# Editing a nanobody against a Klebsiella DinI-like protein

The nanobody covers a mostly helical surface of a DinI-like family protein from Klebsiella, where a hydrophobic patch lies among glutamates and an arginine.

Target sequence: MDIVINVQKSLVEEVAPGKVEVYIAELKNRLALFYPSAEITVTAEERRNYIKVNDPVNITDEQTVSTITDEIFNSGEWRYL

Starting nanobody: QLQLVETGGGLVKPGGSLRLSCVVSGFNIRTYPMAWVRQAPGKELEWVSTILSLRGITYYEDSVRGRFTISTDNAKNTLYLQMSSLKPEDTAVYYCARVREFDPSRGGVYDPWGQGTQVTVSS

Predicted structure:
Amino acid sequence: MDIVINVQKSLVEEVAPGKVEVYIAELKNRLALFYPSAEITVTAEERRNYIKVNDPVNITDEQTVSTITDEIFNSGEWRYL
Amino acid sequence: QLQLVETGGGLVKPGGSLRLSCVVSGFNIRTYPMAWVRQAPGKELEWVSTILSLRGITYYEDSVRGRFTISTDNAKNTLYLQMSSLKPEDTAVYYCARVREFDPSRGGVYDPWGQGTQVTVSS
């Protein structure tokens, strides 16, 4: 299973200036806790947000990854790391 | 400001049941794997169970499988451990913990974890 995520830099900078690298590291770390066997790639670019799950174990895996990602961003804990 | 408060421990006879609760404040339990760990007197910490709420997945240490059930109420930000068919070897302080990192040399990394609740199984 392979998880590929692009994070739109401007969305992160708007809520937490200077925290883009902290956010993508935290996102990668927490996703790895939920999906320890997955290869996870998280990048931050000016392009819009993007999530793709290749070779899912469960048909719902992409929706679950999207939900986890949204919950991590909205939780806000990462802004204070 | 992060706080985990375990309750529900007590003295119970072999074969009895207890339900442990862990009320969490300062973070959302659903965005982390959450665990129960225990420590018997003079022994090392022992992992008991882990739940991945958003995946709907539970894991159990072999000696408790079929007797213990981990669950969450995400709306109340509360973690539970339902224990049944209790044995004297289950006697320990039980801790609720957030799984923070996987460390292959040490197993999971827990941060934070609570003060614990004593479970005593004795005749």
């Amino acid at each position: 299973m392979d998880i590929v995520i692009n994070v739109q830099k401007s969305l992160v900078e708007e809520v937490a200036p200077g925290k883009v690298e902290v956010y993508i590291a935290e996102l990668k770390n927490r996703l790895a806790l939920f999906y320890p066997s997955a290869e996870i790639t998280v990048t931050a670019e000016e392009r819009r947000n993007y999530i793709k799950v290749n070779d899912p174990v469960n048909i719902t895996d992409e929706q679950t990854v999207s939900t986890i990602t949204d919950e991590i961003f909205n939780s806000g804990e990462w802004r204070y790391l | 400001q992060l706080q985990l408060v375990e309750t529900g421990g007590g003295l119970v006879k072999p074969g009895g049941s207890l339900r442990l609760s862990c009320v969490v404040s300062g973070f959302n339990i659903r965005t982390y794997p959450m665990a129960w760990v225990r420590q018997a007197p003079g022994k090392e910490l022992e992992w008991v169970s882990t739940i991945l709420s958003l995946r709907g997945i539970t894991y159990y240490e072999d000696s408790v499988r079929g007797r213990f059930t981990i669950s969450t109420d995400n709306a109340k930000n509360t973690l539970y451990l339902q224990m049944s068919s209790l044995k004297p070897e289950d006697t320990a302080v039980y801790y609720c913990a957030r799984v923070r990192e996987f460390d292959p040399s040490r197993g999971g990394v827990y941060d934070p974890w609570g003060q614990g609740t004593q479970v005593t199984v004795s005749s």

All structures and effects on binding here come from prediction, so they are plausible estimates rather than measurements. Numbering runs sequentially along each chain, not by an antibody scheme.

Initially, binder P33, L52 and L54 cover target L33, F34 and I68, while binder R55 lies against target F34 and Y35. Binder T31 and Y32 hydrogen-bond to target R30 and E77, respectively. Salt bridges join binder R30 to target E71 and binder R100 to target E26. This design is the current lead until another scores above it.

Design 1. N28->R with P33->F, both in CDR1, scores far below the start. Binder N28 has no steady partner, but P33 rests on target L33 and F34, where phenylalanine may be too bulky. The variant cannot be placed reliably, and neither edit can be singled out.

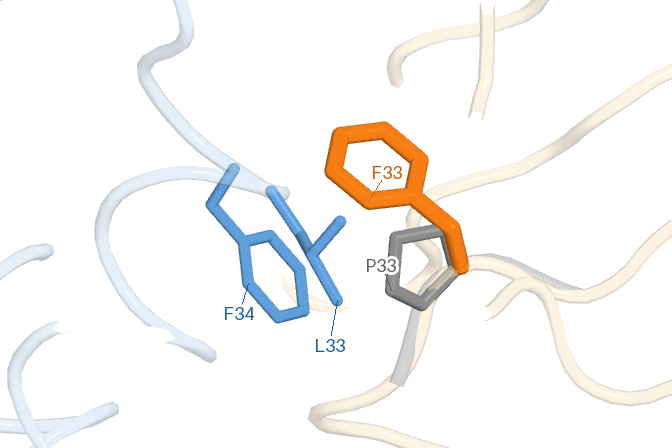
P33->F laid onto the earlier pose, with the old side chain gray, the new one orange, and target L33 and F34 blue. In every panel, a dashed line is a polar contact in that particular model; the discussion ignores those that don't recur across predictions.

Design 2. F102->L in CDR3 is predicted to be helpful and gives the new lead. The phenylalanine only grazes target L33, whereas leucine settles against target L33 and P36, suggesting that a smaller, branched hydrophobe fits better. Elsewhere, binder T31 reaches target I72 and binder Y32 hydrogen-bonds to target E26, while binder P33 leaves target F34.

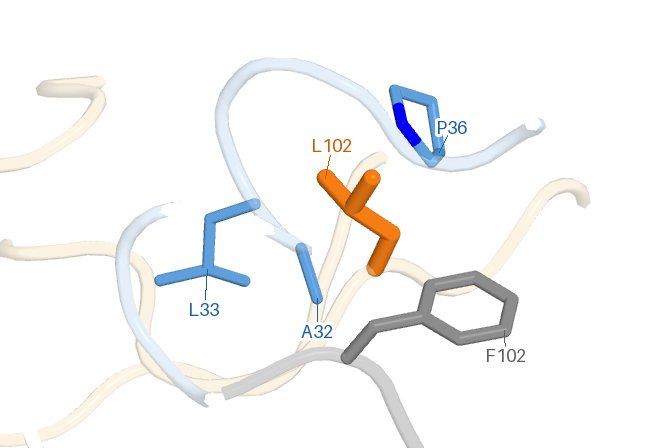
F102->L beside target A32, L33 and P36.

Design 3. P33->K in CDR1 with R55->L in CDR2 is predicted to be very harmful, and no dependable pose emerges. Lysine brings charge to a position facing target L33, and leucine cannot reproduce the arginine's hydrogen bond to the backbone of target F34. Either could be responsible.

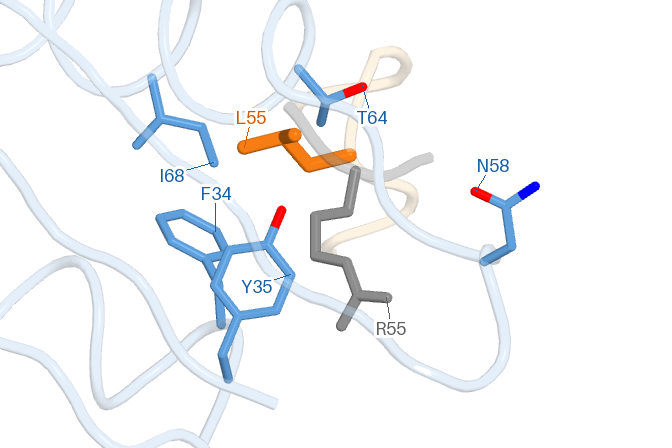
R55->L with target F34, Y35 and I68.

Design 4. L54->Y in CDR2 scores far below the current lead. The leucine sits against target I68 and E71, where a long, rigid ring may fit poorly, although the variant's placement is too uncertain to show this.

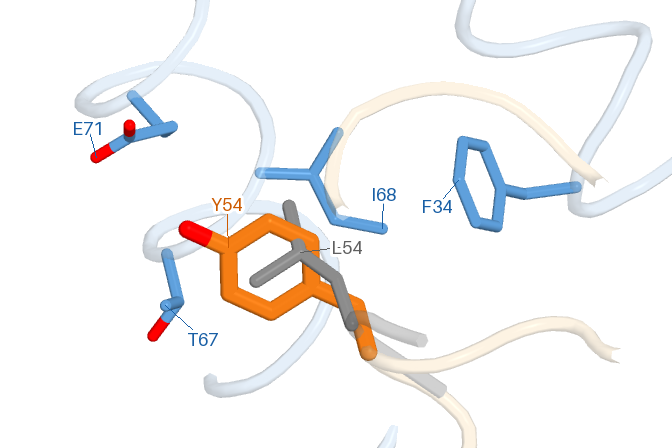
L54->Y with target F34, T67, I68 and E71.

Design 5. N28->T in CDR1 with E101->Y in CDR3 scores above the current lead, and both edits are carried forward. The old residues make only glancing contact. Now threonine hydrogen-bonds to target E77 through both backbone and side chain, and tyrosine leans on target N29. Binder P33 and L54 also engage target F34, and binder R100 gains a backbone hydrogen bond to target N29. This comparison cannot divide the credit.

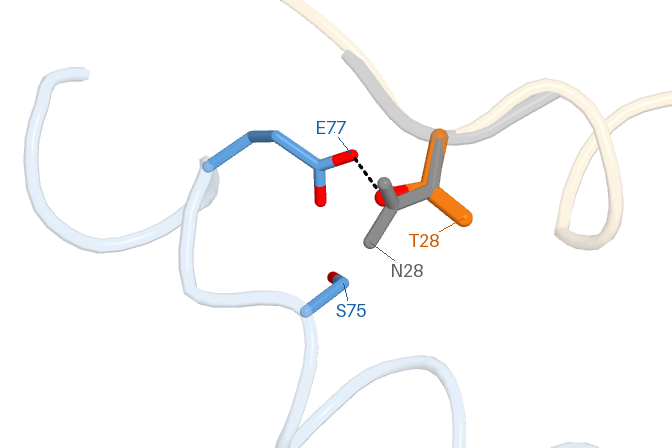
N28->T beside target S75 and E77.

Design 6. L52->F with R55->W, both in CDR2, is predicted to be very harmful. Both positions leave target F34 as the nanobody adopts another pose. Phenylalanine meets target S66, T67 and D70, while tryptophan lies among target residues including L11, Y23 and F73 and hydrogen-bonds to target D70. The original site may not accommodate both rings.

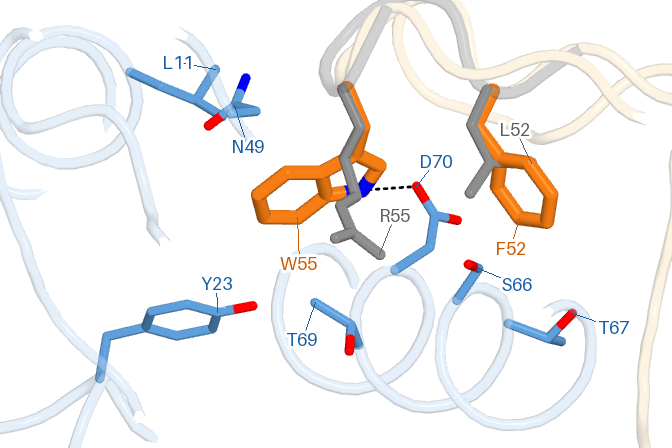
R55->W and L52->F, with the old binder laid onto the new pose, near target L11, Y23, S66, T67 and D70.

Design 7. T28->Q with L54->K scores below the current lead. Glutamine loses the hydrogen bonds to target E77. Lysine stays against target F34 and I68 and forms a salt bridge with target E71, which perhaps does not repay the cost of bringing charge to a hydrophobic patch.

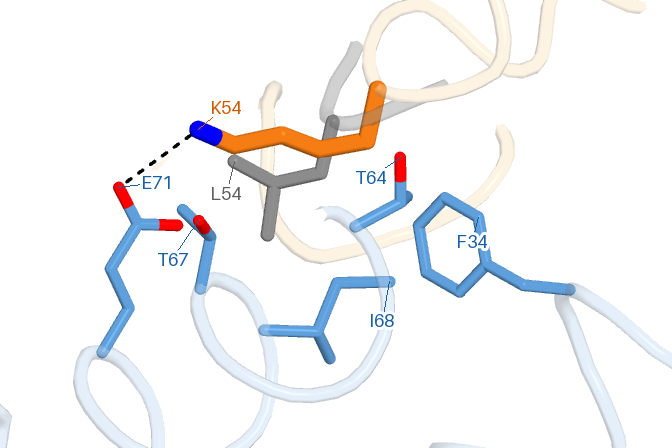
L54->K with target F34, I68 and E71.

Design 8. L54->Y with Y101->M is predicted to be strongly harmful. Binder Y54 keeps the leucine's partners and adds a hydrogen bond to target E71, while methionine gives up the ring's packing on target N29. That loss may matter, but L54->Y also scores poorly alone, for reasons these contacts do not reveal.

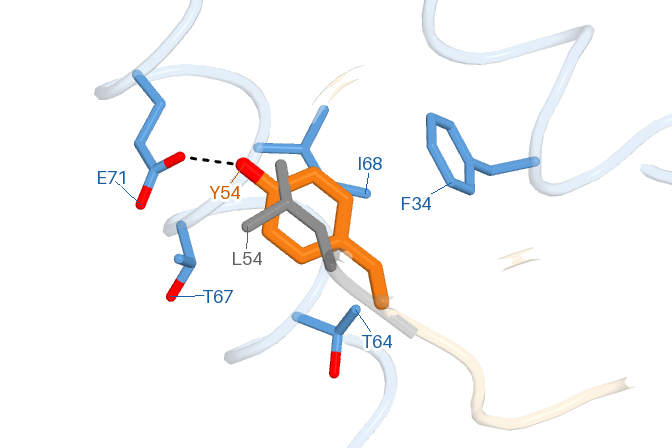
L54->Y among target F34, T64, T67, I68 and E71.

Design 9. F27->K in CDR1 with Y101->K scores far below the current lead. Binder K27 stays against target E77 and adds a salt bridge, but binder K101 loses target N29, and binder L102 loses target A32. The lost packing may outweigh the new charge pair, or the phenylalanine may be needed to shape CDR1.

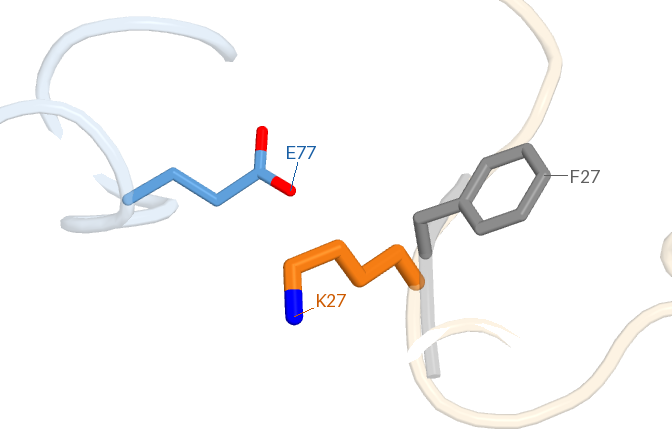
F27->K near target E77, with the old binder laid onto the new pose.

Design 10. R100->Q in CDR3 is, on its own, predicted to be very harmful. The salt bridge to target E26 and the backbone hydrogen bond to target N29 disappear, leaving glutamine brushing target L33. Binder Y101 and L102 also release target N29 and A32, so the arginine appears to anchor this whole stretch of loop.

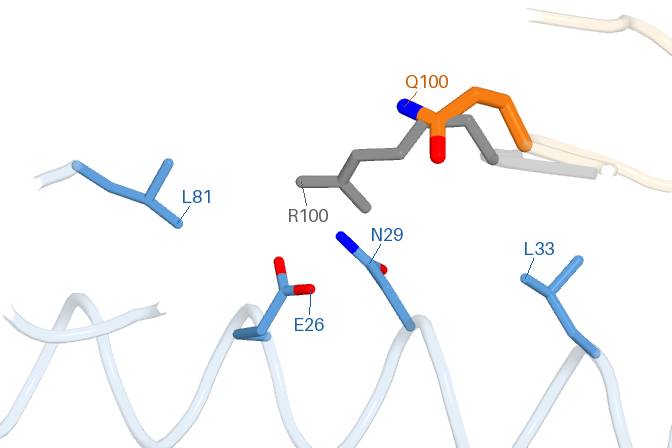
R100->Q with target E26, N29, L33 and L81.

Design 11. P33->E with V99->A in CDR3 scores far below the current lead and yields no trustworthy pose. The valine hardly reaches target L33, whereas the proline covers target L33 and F34. A carboxylate on that nonpolar surface is a plausible cause, though it is not tested alone.

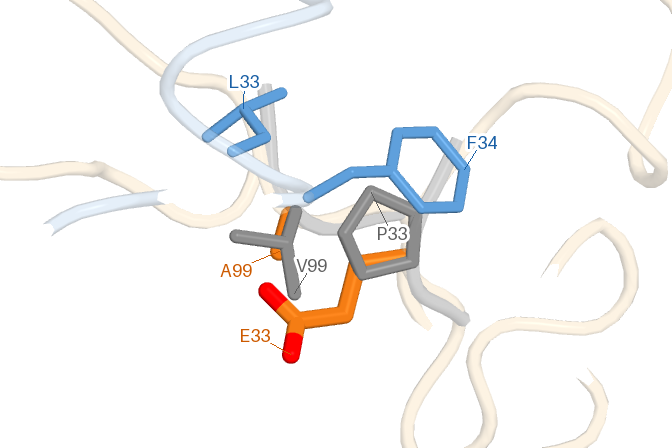
P33->E and V99->A laid onto the earlier pose beside target L33 and F34.

Design 12. T28->N with S105->A in CDR3 is predicted to be harmless, and the current lead stays. Binder position 105 has no steady contact either way. Asparagine drops the hydrogen bonds to target E77, which suggests they contribute little.

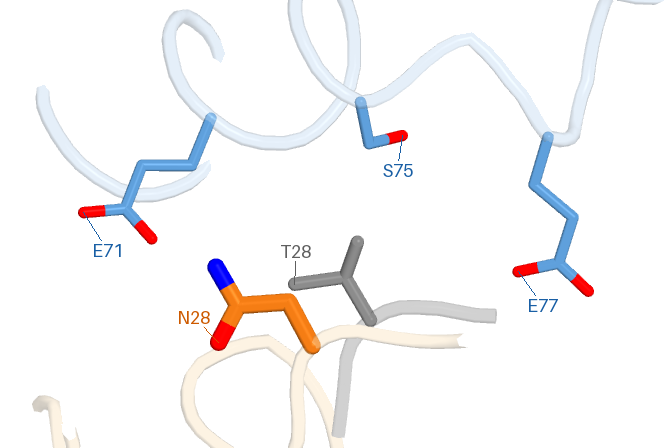
T28->N with target E71, S75 and E77.

Design 13. T28->N with L52->Y scores below the current lead. The bonds to target E77 go again, and tyrosine lies on target F34 as leucine does. Since design 12 tolerates T28->N, suspicion falls on the larger side chain at binder position 52.

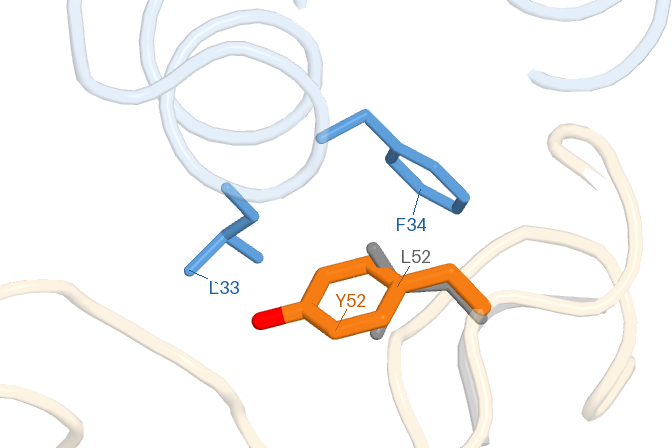
L52->Y beside target L33 and F34.

Design 14. G26->K with T28->N, both in CDR1, scores about level with the current lead and is not kept. Lysine, like glycine, only skims target E77. Losing the threonine's hydrogen bonds again seems cheap, hinting that E101->Y matters more in design 5.

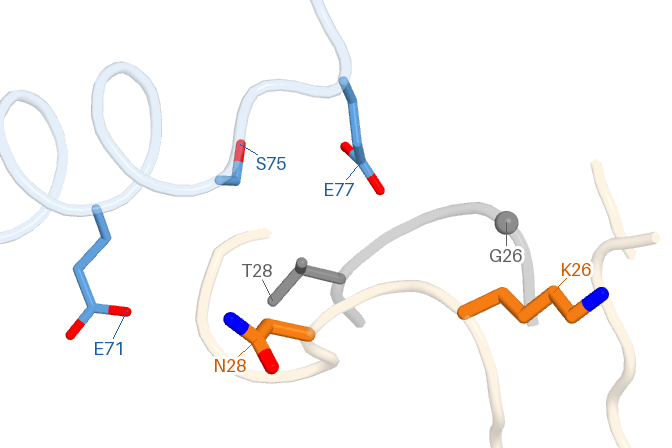
T28->N and G26->K with target E71, S75 and E77.

Design 15. L52->F alone is predicted to be harmful. Both side chains rest on target F34, so the contacts do not explain the difference. Together with designs 6 and 13, it suggests that leucine's shape suits this spot better than a ring.

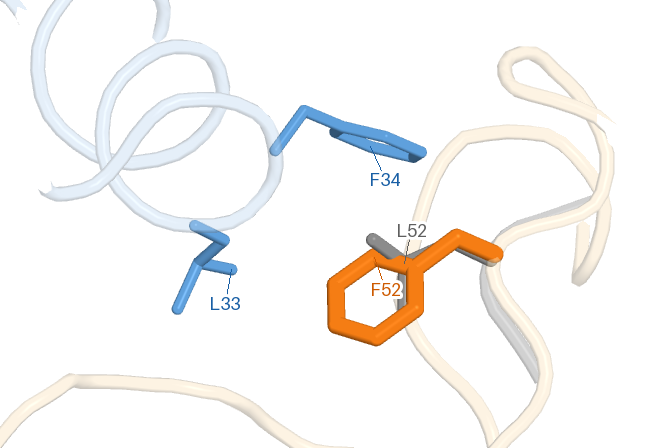
L52->F beside target L33 and F34.

Design 16. R100->L with L102->D scores far below the current lead. Leucine loses the arginine's links to target E26 and N29, aspartate abandons target A32, L33 and P36, and binder Y101 comes off target N29. The chemistry looks reversed, with a hydrophobe offered to an acid and an acid to a nonpolar patch.

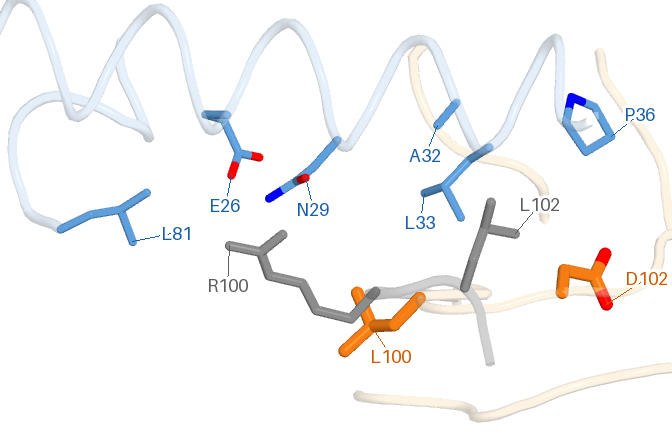
R100->L and L102->D with target E26, N29, A32, L33 and P36.

Design 17. R30->S in CDR1 with G107->L in CDR3 scores above the current lead, and both edits are kept. Serine gives up the salt bridge to target E71, and binder position 107 has no steady contact before or after. Although binder L54 leaves target F34, binder T31 gains packing on target I68, a hydrogen bond to target E71 and a backbone hydrogen bond to target R30. The smaller serine may let its neighbour settle in, but an indirect effect of G107->L is also possible.

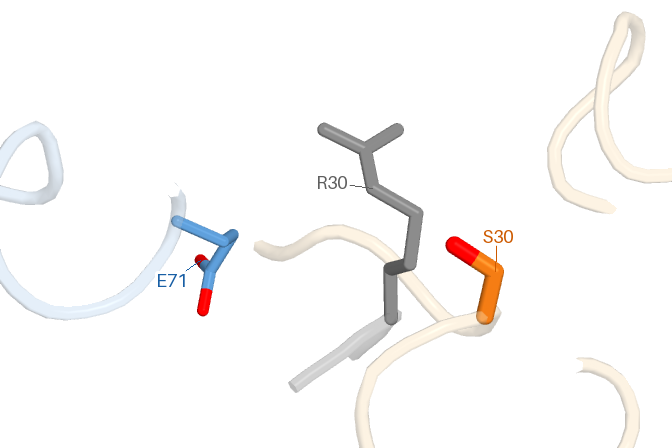
R30->S beside target E71.

Design 17 is the best overall and scores far above the start, with a confidently predicted interface. It carries N28->T, R30->S, E101->Y, F102->L and G107->L.

Final nanobody: QLQLVETGGGLVKPGGSLRLSCVVSGFTISTYPMAWVRQAPGKELEWVSTILSLRGITYYEDSVRGRFTISTDNAKNTLYLQMSSLKPEDTAVYYCARVRYLDPSRLGVYDPWGQGTQVTVSS

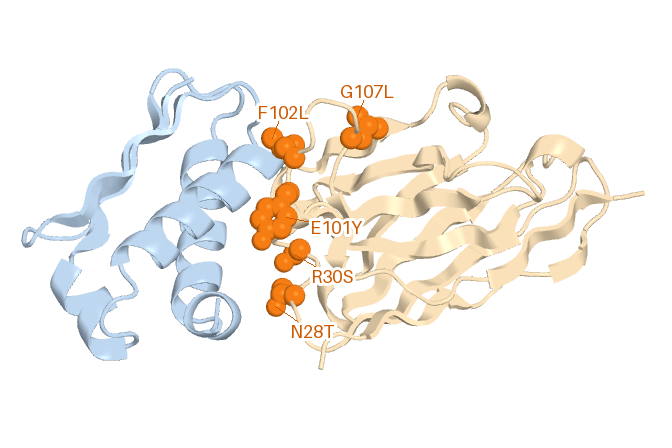
The final complex, with the target pale blue, the binder pale orange and side chains that differ from the start as orange spheres.

The predictions favor modestly sized nonpolar side chains over the target's hydrophobic patch: binder P33 on target L33 and F34, binder L52 on target F34, binder L54 on target T64, T67 and I68, and binder L102 on target A32 and L33.

Around that patch, they favor arginine at binder position 100, which in the final model pairs with target E26 and E77 despite the like charge of target R30 nearby, and tyrosine at 101 against target N29. Binder T31, Y32 and R55 supply hydrogen bonds, and binder R98 pairs with target E77, though none of these is tested alone. Binder positions 26, 28 and 105 appear more forgiving.

The predictions disfavor aromatic rings at binder positions 52, 54 and 102, losing the arginine at 100 and, on the evidence of paired edits, bulk or charge at 33. They also give little reason to trade a well-fitting side chain for an extra salt bridge or hydrogen bond.